# Mutating a minibinder against Hemicentin-2

The target is Hemicentin-2 from Trichonephila clavata.

Target sequence: MLGDSRDVVEGETLRLPCRFHSALGSSTTLYFWSRVNKEGKDNAAINAAALDPHYNIDFSPQEGKYDLLISKANYDKDNGKFECWLKEGGSGVDIYSVSYVVTVLNYNFNIFRLYAIS

Starting binder: MSRKEQVLKMARSLNPDPKFDKMVEDVFDAAGGDSVTLGQWPKVVRALLKEFRAEQAAKAANQ

Co-folded model of the target and the binder:
Amino acid sequence: MLGDSRDVVEGETLRLPCRFHSALGSSTTLYFWSRVNKEGKDNAAINAAALDPHYNIDFSPQEGKYDLLISKANYDKDNGKFECWLKEGGSGVDIYSVSYVVTVLNYNFNIFRLYAIS
Amino acid sequence: MSRKEQVLKMARSLNPDPKFDKMVEDVFDAAGGDSVTLGQWPKVVRALLKEFRAEQAAKAANQ
């Protein structure tokens, strides 16, 4: 499955929704956001813990919500693929996922490329 | 001492409860524990503890 595309202007805030049926969010469910960029794959968040200073988590499993908020979007760090995963505790079995391909628009470079008709 | 053992020792020092140990261990295994640095683990463990305590309080309210 292709991930949904999301654009954000460098320095601005982007919300990546992760919304699921609330029945999936049991007390043993594990939640994380992974990040894939040119540096490799790591974790952007685990449950309520955002693992980057400019990330925040909007976490309400009772409402089926585990959103990632990327503030101060950074051209070098935040370009890439972000995936939300719900996993069963213990077994580690994947329950649910949604993915996004994020493009951070560097104003001088990316705006010029989008409007390079003179 | 392995990174997993260090993380579980941290969890026990904050809350000596086998159910909490299991929660932290499950997170470690599911996240691919080496992908989270030792410096990041305290933030993760504290967030898990907050969730654990909220769940325990909800259970007590049902009793």

Every structure and binding effect here is computed rather than measured.

## p.Met23Phe + p.Ala30Tyr

If we swap in p.Met23Phe + p.Ala30Tyr, does the binder hold the target any differently? Yes, it is predicted to hold on better. In the binder's second helix, Met23 has no steady contact and Ala30 only grazes the target. Both new rings reach target Leu30, and Tyr30 also lies against the target's Gly90–Gly92 loop. Added packing probably helps, though the mutations share the credit. This variant becomes the parent sequence.

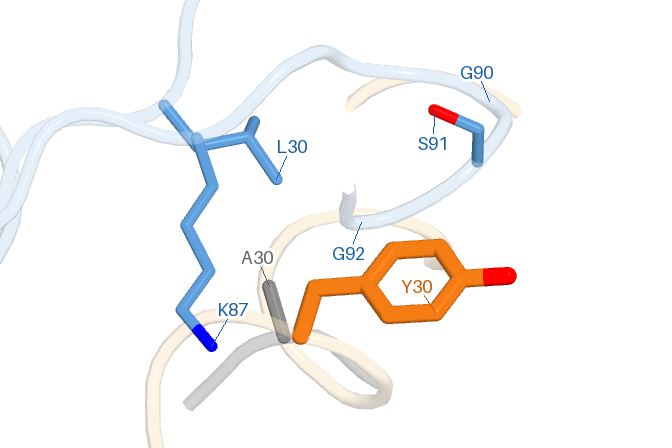
Position 30 in p.Ala30Tyr, old side chain gray and new orange, with target Leu30, Lys87 and Gly90–Gly92 in blue. Dashes in these pictures mark polar contacts in a single prediction; the discussion ignores those that don't recur across predictions.

## p.Tyr30Gln

Is p.Tyr30Gln good or bad for binding? Bad, the prediction says. Glutamine touches target Leu30 and Phe32 but gives up tyrosine's packing along Gly90–Gly92. A broad ring seems to cover this loop better than a thin polar chain, so Tyr30 stays.

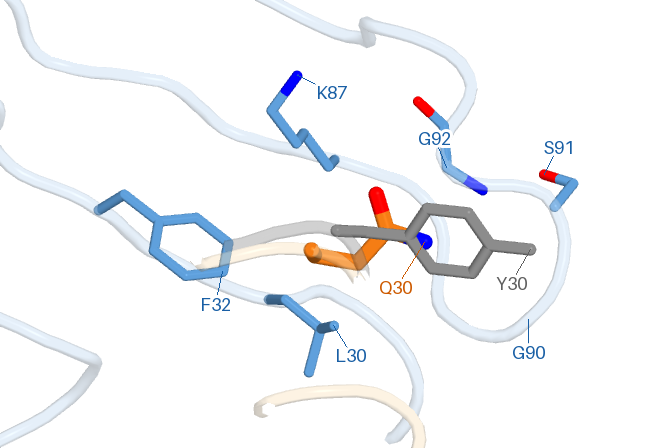
p.Tyr30Gln beside target Leu30, Phe32, Lys87 and Gly90–Gly92.

## p.Asp26Trp + p.Glu51Asp

Does p.Asp26Trp + p.Glu51Asp improve the fit at the interface? No, predicted binding worsens. Trp26 adds packing on target Thr28 and Gly90, and its hydrogen bond shifts from the Gly90 backbone to that of Gly89. In the binder's third helix, the shorter Asp51 still bonds to target Asn47 but loses its packing there and its bond to Ala48. Either mutation could be responsible, and neither is kept.

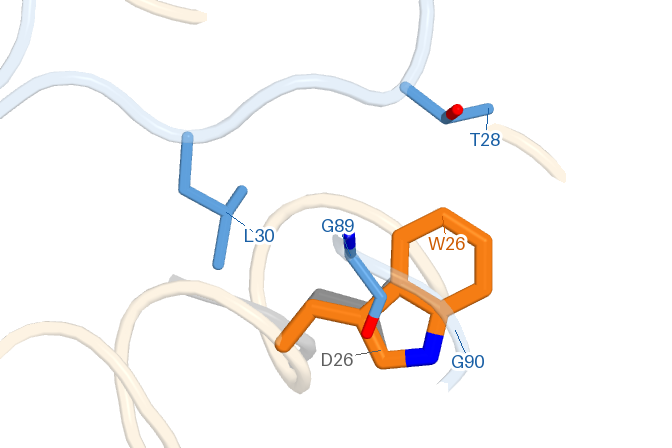
p.Asp26Trp beside target Thr28, Leu30, Gly89 and Gly90.

## p.Gly39Glu

Can you tell whether p.Gly39Glu damages the interface? Modelled binding likely holds. Neither residue makes steady target contact from this spot in the third helix, so the new charge apparently has no partner. The parent sequence keeps Gly39.

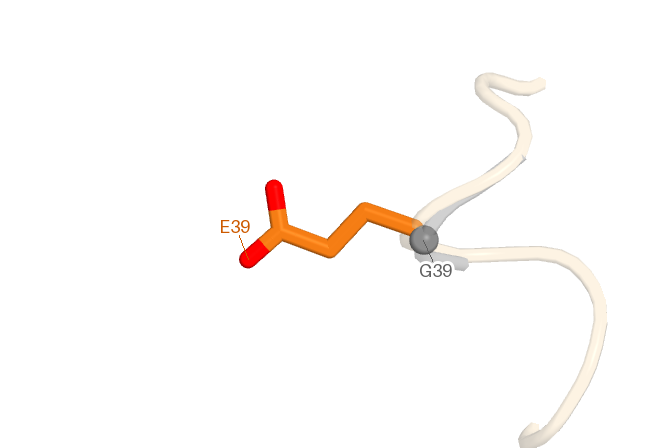
p.Gly39Glu, with no target residue near enough to draw.

## p.Glu51Val

Does p.Glu51Val raise, lower or preserve binding? It is predicted to preserve it. Glu51 hydrogen-bonds to target Asn47 and the Ala48 backbone, whereas valine merely brushes Ser27 and Asn47. Those bonds seem dispensable, perhaps because water can satisfy the same groups. With nothing gained, Glu51 stays.

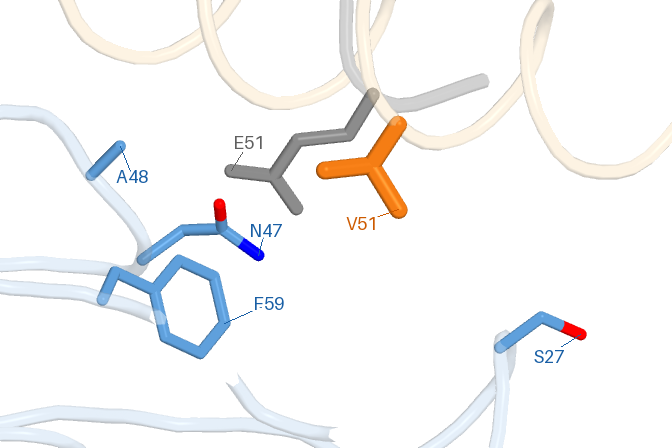
p.Glu51Val beside target Ser27, Asn47, Ala48 and Phe59.

## p.Gln40Arg + p.Glu51Leu

Would p.Gln40Arg + p.Glu51Leu hurt the binder's grip? Yes, predicted binding weakens sharply. Arg40 retains glutamine's bond to the target's Leu51 backbone and forms a salt bridge with Asp42, but it loses packing on Leu51 and approaches the like-charged Arg35. The binder's Leu51 hardly reaches the target. Since valine is tolerated there, repulsion at Arg40 is a plausible, unproven cause. Both mutations are dropped.

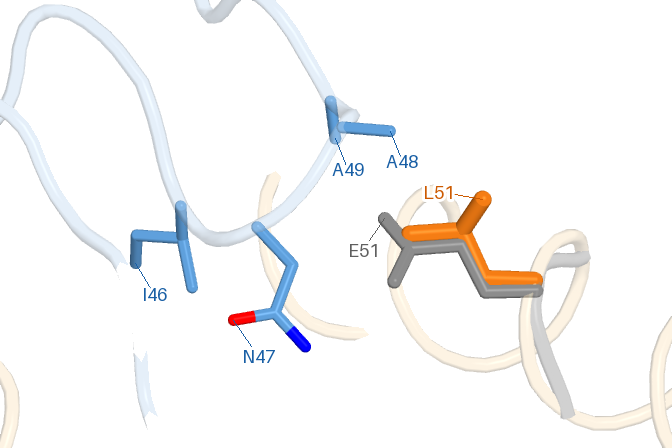
p.Glu51Leu near target Ile46–Ala49, with the old binder laid onto the new pose.

## p.Phe23Leu + p.Asp26Pro

With p.Phe23Leu + p.Asp26Pro swapped in, does the hold change? Yes, it is expected to loosen. Both positions lose contact with target Leu30. Pro26 still touches target Gly89 but cannot replace aspartate's bond to Gly90, and proline may also strain the helix. The effects cannot be separated, and the parent sequence stands.

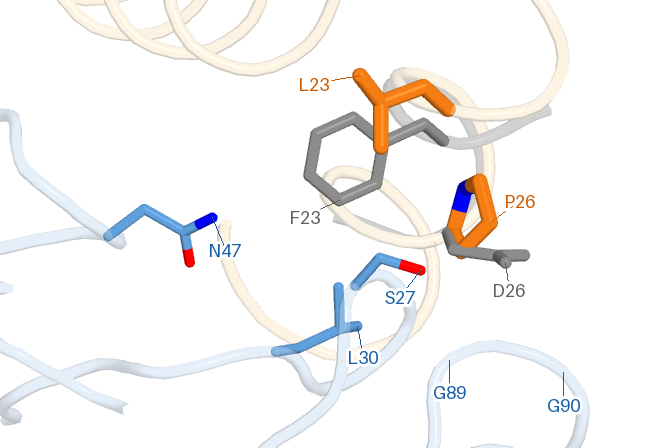
p.Phe23Leu + p.Asp26Pro beside target Ser27, Leu30, Asn47, Gly89 and Gly90.

## p.Ala31Asn

Good or bad for binding: p.Ala31Asn? Bad, as modelled. In the binder loop following the second helix, both residues rest on target Phe32 and bond to Asn43 through their backbone. Neighbouring contacts reshuffle without clearly explaining the decline. Ala31 stays.

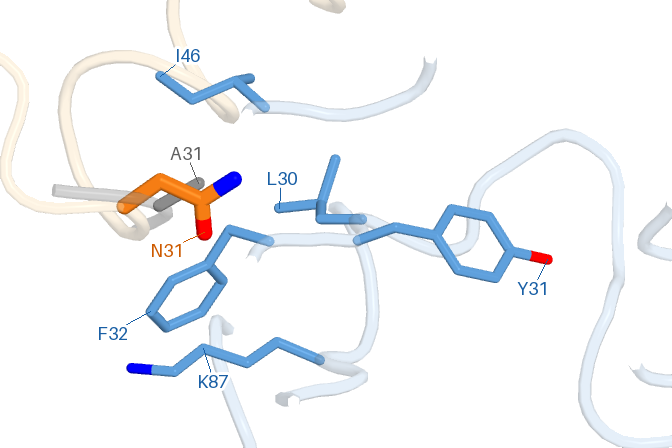
p.Ala31Asn beside target Leu30, Tyr31, Phe32, Ile46 and Lys87.

## p.Val27Ala

Does p.Val27Ala improve complementarity with the target? Yes, predicted binding improves. Valine packs against target Ile46, while alanine only skims Leu30. Binder Ala31 now takes over Ile46, and Tyr30 bonds to the target's Gly90 backbone. Trimming a branched side chain may let the helix settle more comfortably. Ala27 joins the parent sequence.

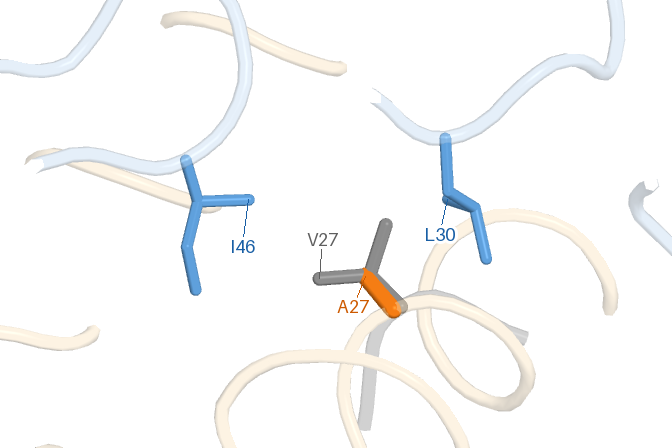
p.Val27Ala beside target Leu30 and Ile46.

## p.Gly32Glu

Is the interface damaged by p.Gly32Glu? No, modelled binding likely benefits. This loop glycine scarcely meets the target. Glutamate packs against target Ser34 and the Lys41–Asn43 strand, forming a salt bridge with Lys41 and a backbone hydrogen bond to Asn43. Its length and negative charge appear to suit this polar patch, and it is carried forward.

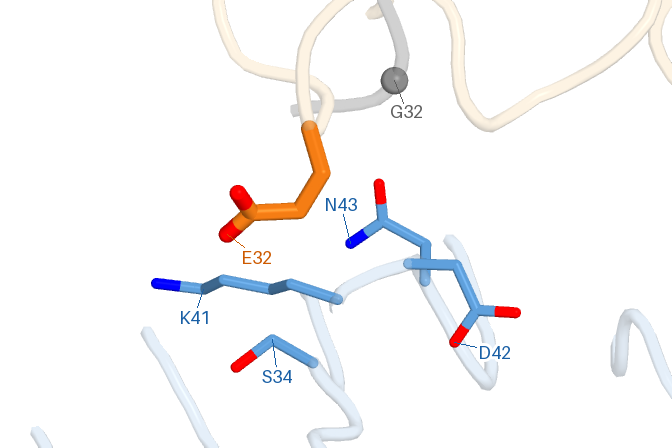
p.Gly32Glu near target Ser34 and Lys41–Asn43, with the old binder laid onto the new pose.

## p.Lys59Phe

Will p.Lys59Phe raise, lower or preserve binding? The prediction is that it preserves it. Near the binder's C-terminus, lysine just grazes target Ser27, and phenylalanine finds no lasting contact. The position seems too peripheral to matter, and Lys59 stays.

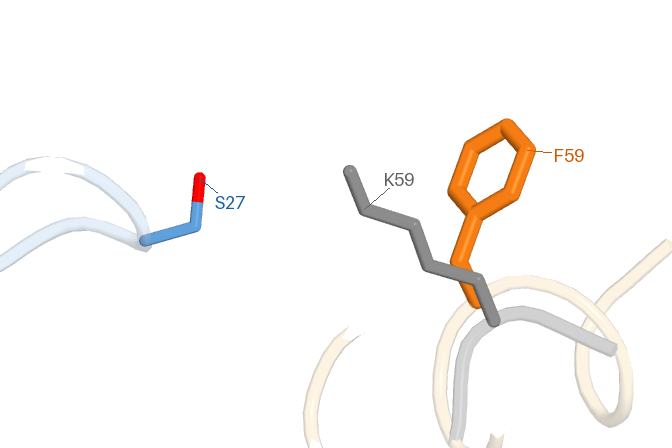
p.Lys59Phe with target Ser27.

## p.Ala27Val

Would p.Ala27Val weaken the binder's grip? Yes, predicted binding falls steeply. The restored valine presses on target Leu30, while binder Phe23, Asp26 and Glu32 lose their packing on target Thr28, Leu30 and Ser34, respectively. Its bulk probably displaces these neighbours, so Ala27 remains.

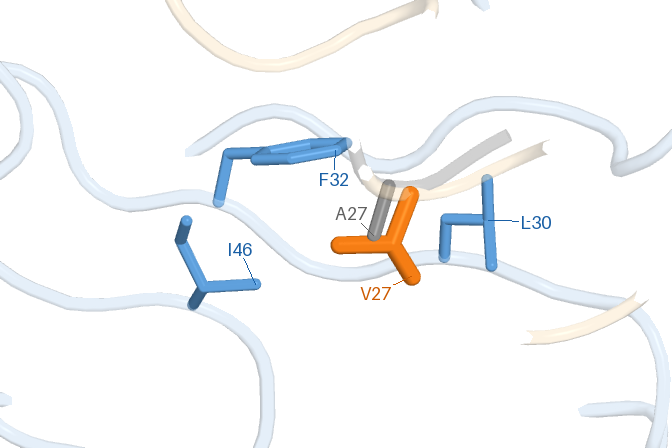
p.Ala27Val beside target Leu30, Phe32 and Ile46.

## p.Glu32Leu

If we swap in p.Glu32Leu, does the binder hold on differently? Yes, it is predicted to lose much of its hold. Leucine touches target Phe32 and Asn43 but forfeits the Lys41 salt bridge, the backbone bond to Asn43, and packing on Ser34 and Asp42. Hydrophobic bulk appears a poor substitute for charge here, and Glu32 stays.

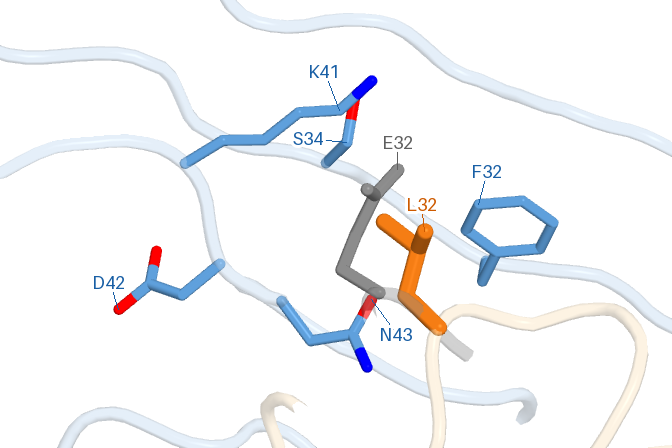
p.Glu32Leu beside target Phe32, Ser34 and Lys41–Asn43.

## p.Phe23Tyr

Is p.Phe23Tyr good or bad for binding? Neither, in the prediction. Both rings lie on target Thr28 and Leu30. Tyrosine adds hydrogen bonds to the target's Thr29 backbone and Asn47, but binder Glu51 loses its own bond to Asn47. The ring may be what matters, and Phe23 is retained.

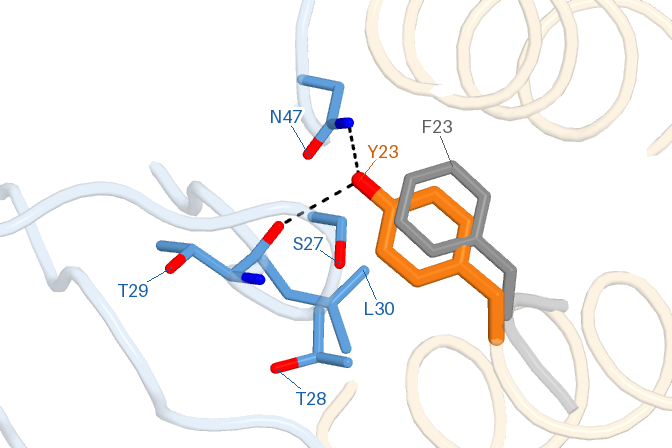
p.Phe23Tyr beside target Ser27–Leu30 and Asn47.

## p.Glu51Gln

Does p.Glu51Gln make the two surfaces fit better? No, predicted binding is essentially unchanged. Glutamine keeps glutamate's packing on target Phe59 but drops the contacts with Asn47 and Ala48. As with valine, the lost hydrogen bonds seem to cost little. The parent sequence keeps Glu51.

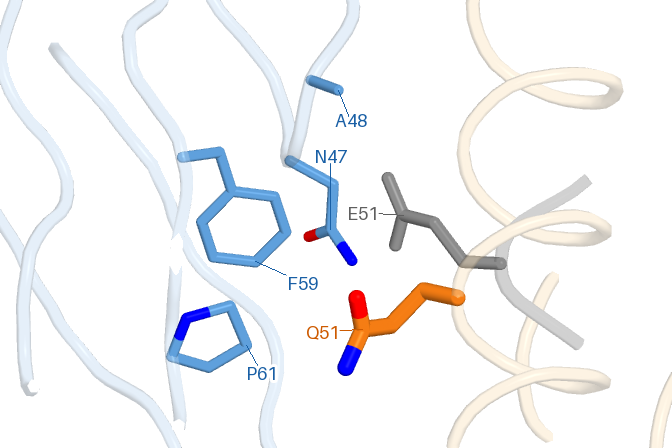
p.Glu51Gln beside target Asn47, Ala48, Phe59 and Pro61.

## p.Ser35Arg

Can you tell whether p.Ser35Arg harms the interface? Yes, modelled binding likely suffers. This loop serine sits against target Asp42, whereas arginine bonds to the Lys41 backbone. Binder Glu32 also loses packing on target Ser34 and Lys41, suggesting that the long, positive side chain disturbs its neighbour. Ser35 stays.

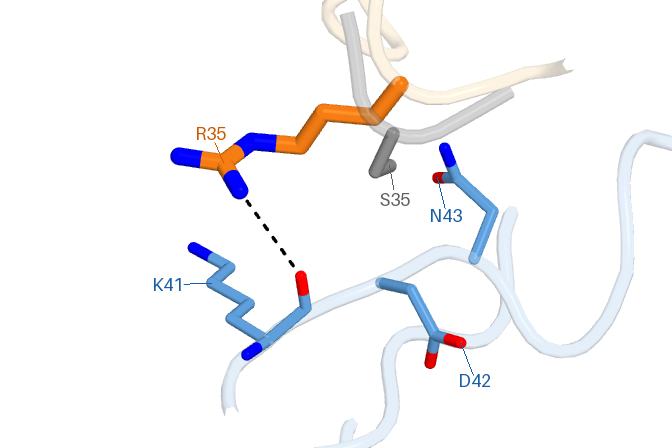
p.Ser35Arg beside target Lys41, Asp42 and Asn43.

## p.Ala31Phe

Does p.Ala31Phe raise, lower or preserve binding? It lowers predicted binding greatly. Alanine now only brushes the target, while phenylalanine packs on target Leu30, Tyr31, Phe32 and Ile46. Yet binder Asp26, Tyr30 and Glu32 each lose a contact. Together with the asparagine result, this suggests little room for a larger residue. Ala31 is kept.

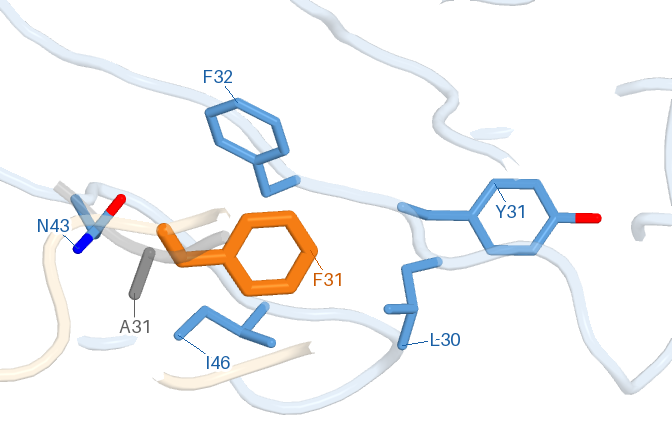
p.Ala31Phe beside target Leu30, Tyr31, Phe32, Asn43 and Ile46.

## p.Ala47Tyr

Would p.Ala47Tyr hurt the binder's grip? Yes, it is predicted to weaken it severely. From the third helix, tyrosine reaches only the target residues alanine already covers, Ala48 and Ala49. Binder Phe23, Asp26 and Tyr30 lose some of their packing, perhaps because the ring shifts the whole binder. Ala47 stays.

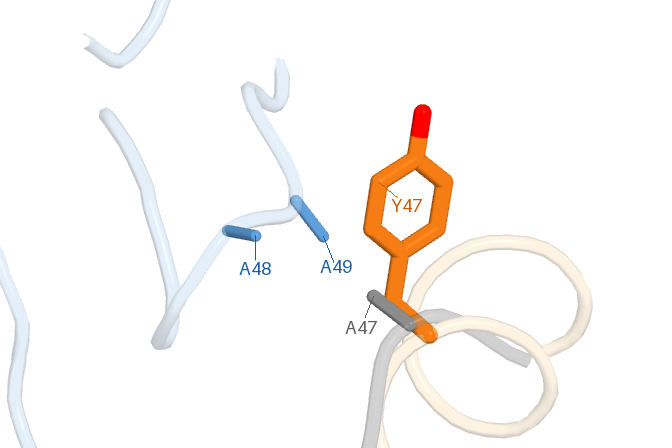
p.Ala47Tyr beside target Ala48 and Ala49.

## What this target wants from a binder

The best design carries p.Met23Phe + p.Val27Ala + p.Ala30Tyr + p.Gly32Glu. It is predicted to bind far better than the starting binder, with a confidently modelled interface.

Final binder: MSRKEQVLKMARSLNPDPKFDKFVEDAFDYAEGDSVTLGQWPKVVRALLKEFRAEQAAKAANQ

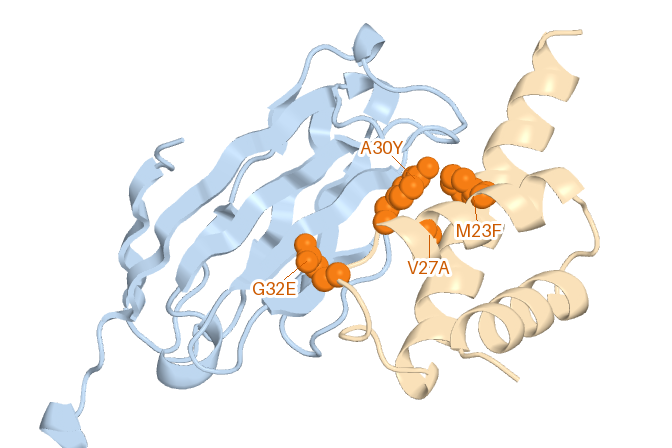
The final complex, target pale blue and binder pale orange, with side chains that differ from the start as orange spheres.

The predictions favor aromatic rings on the binder's second helix: phenylalanine or tyrosine at 23 against target Thr28 and Leu30, and tyrosine at 30 between target Leu30, Phe32 and the Lys87–Gly92 stretch. They also favor glutamate at binder position 32, paired with target Lys41, and small residues around these anchors: alanine at 27, 31 and 47, and serine at 35.

Binder Asp26 and Gln40 bond to the target's backbone and look worth keeping, although each was changed only alongside another mutation. Binder Val36, Lys43, Val44 and Leu48 line the target's Asn43–Leu51 stretch but were never varied. Positions 39, 51 and 59 tolerate the single substitutions tried.

The predictions disfavor extra bulk at binder positions 27, 31, 35 and 47, glutamine at 30, leucine at 32, and possibly a positive charge near target Arg35.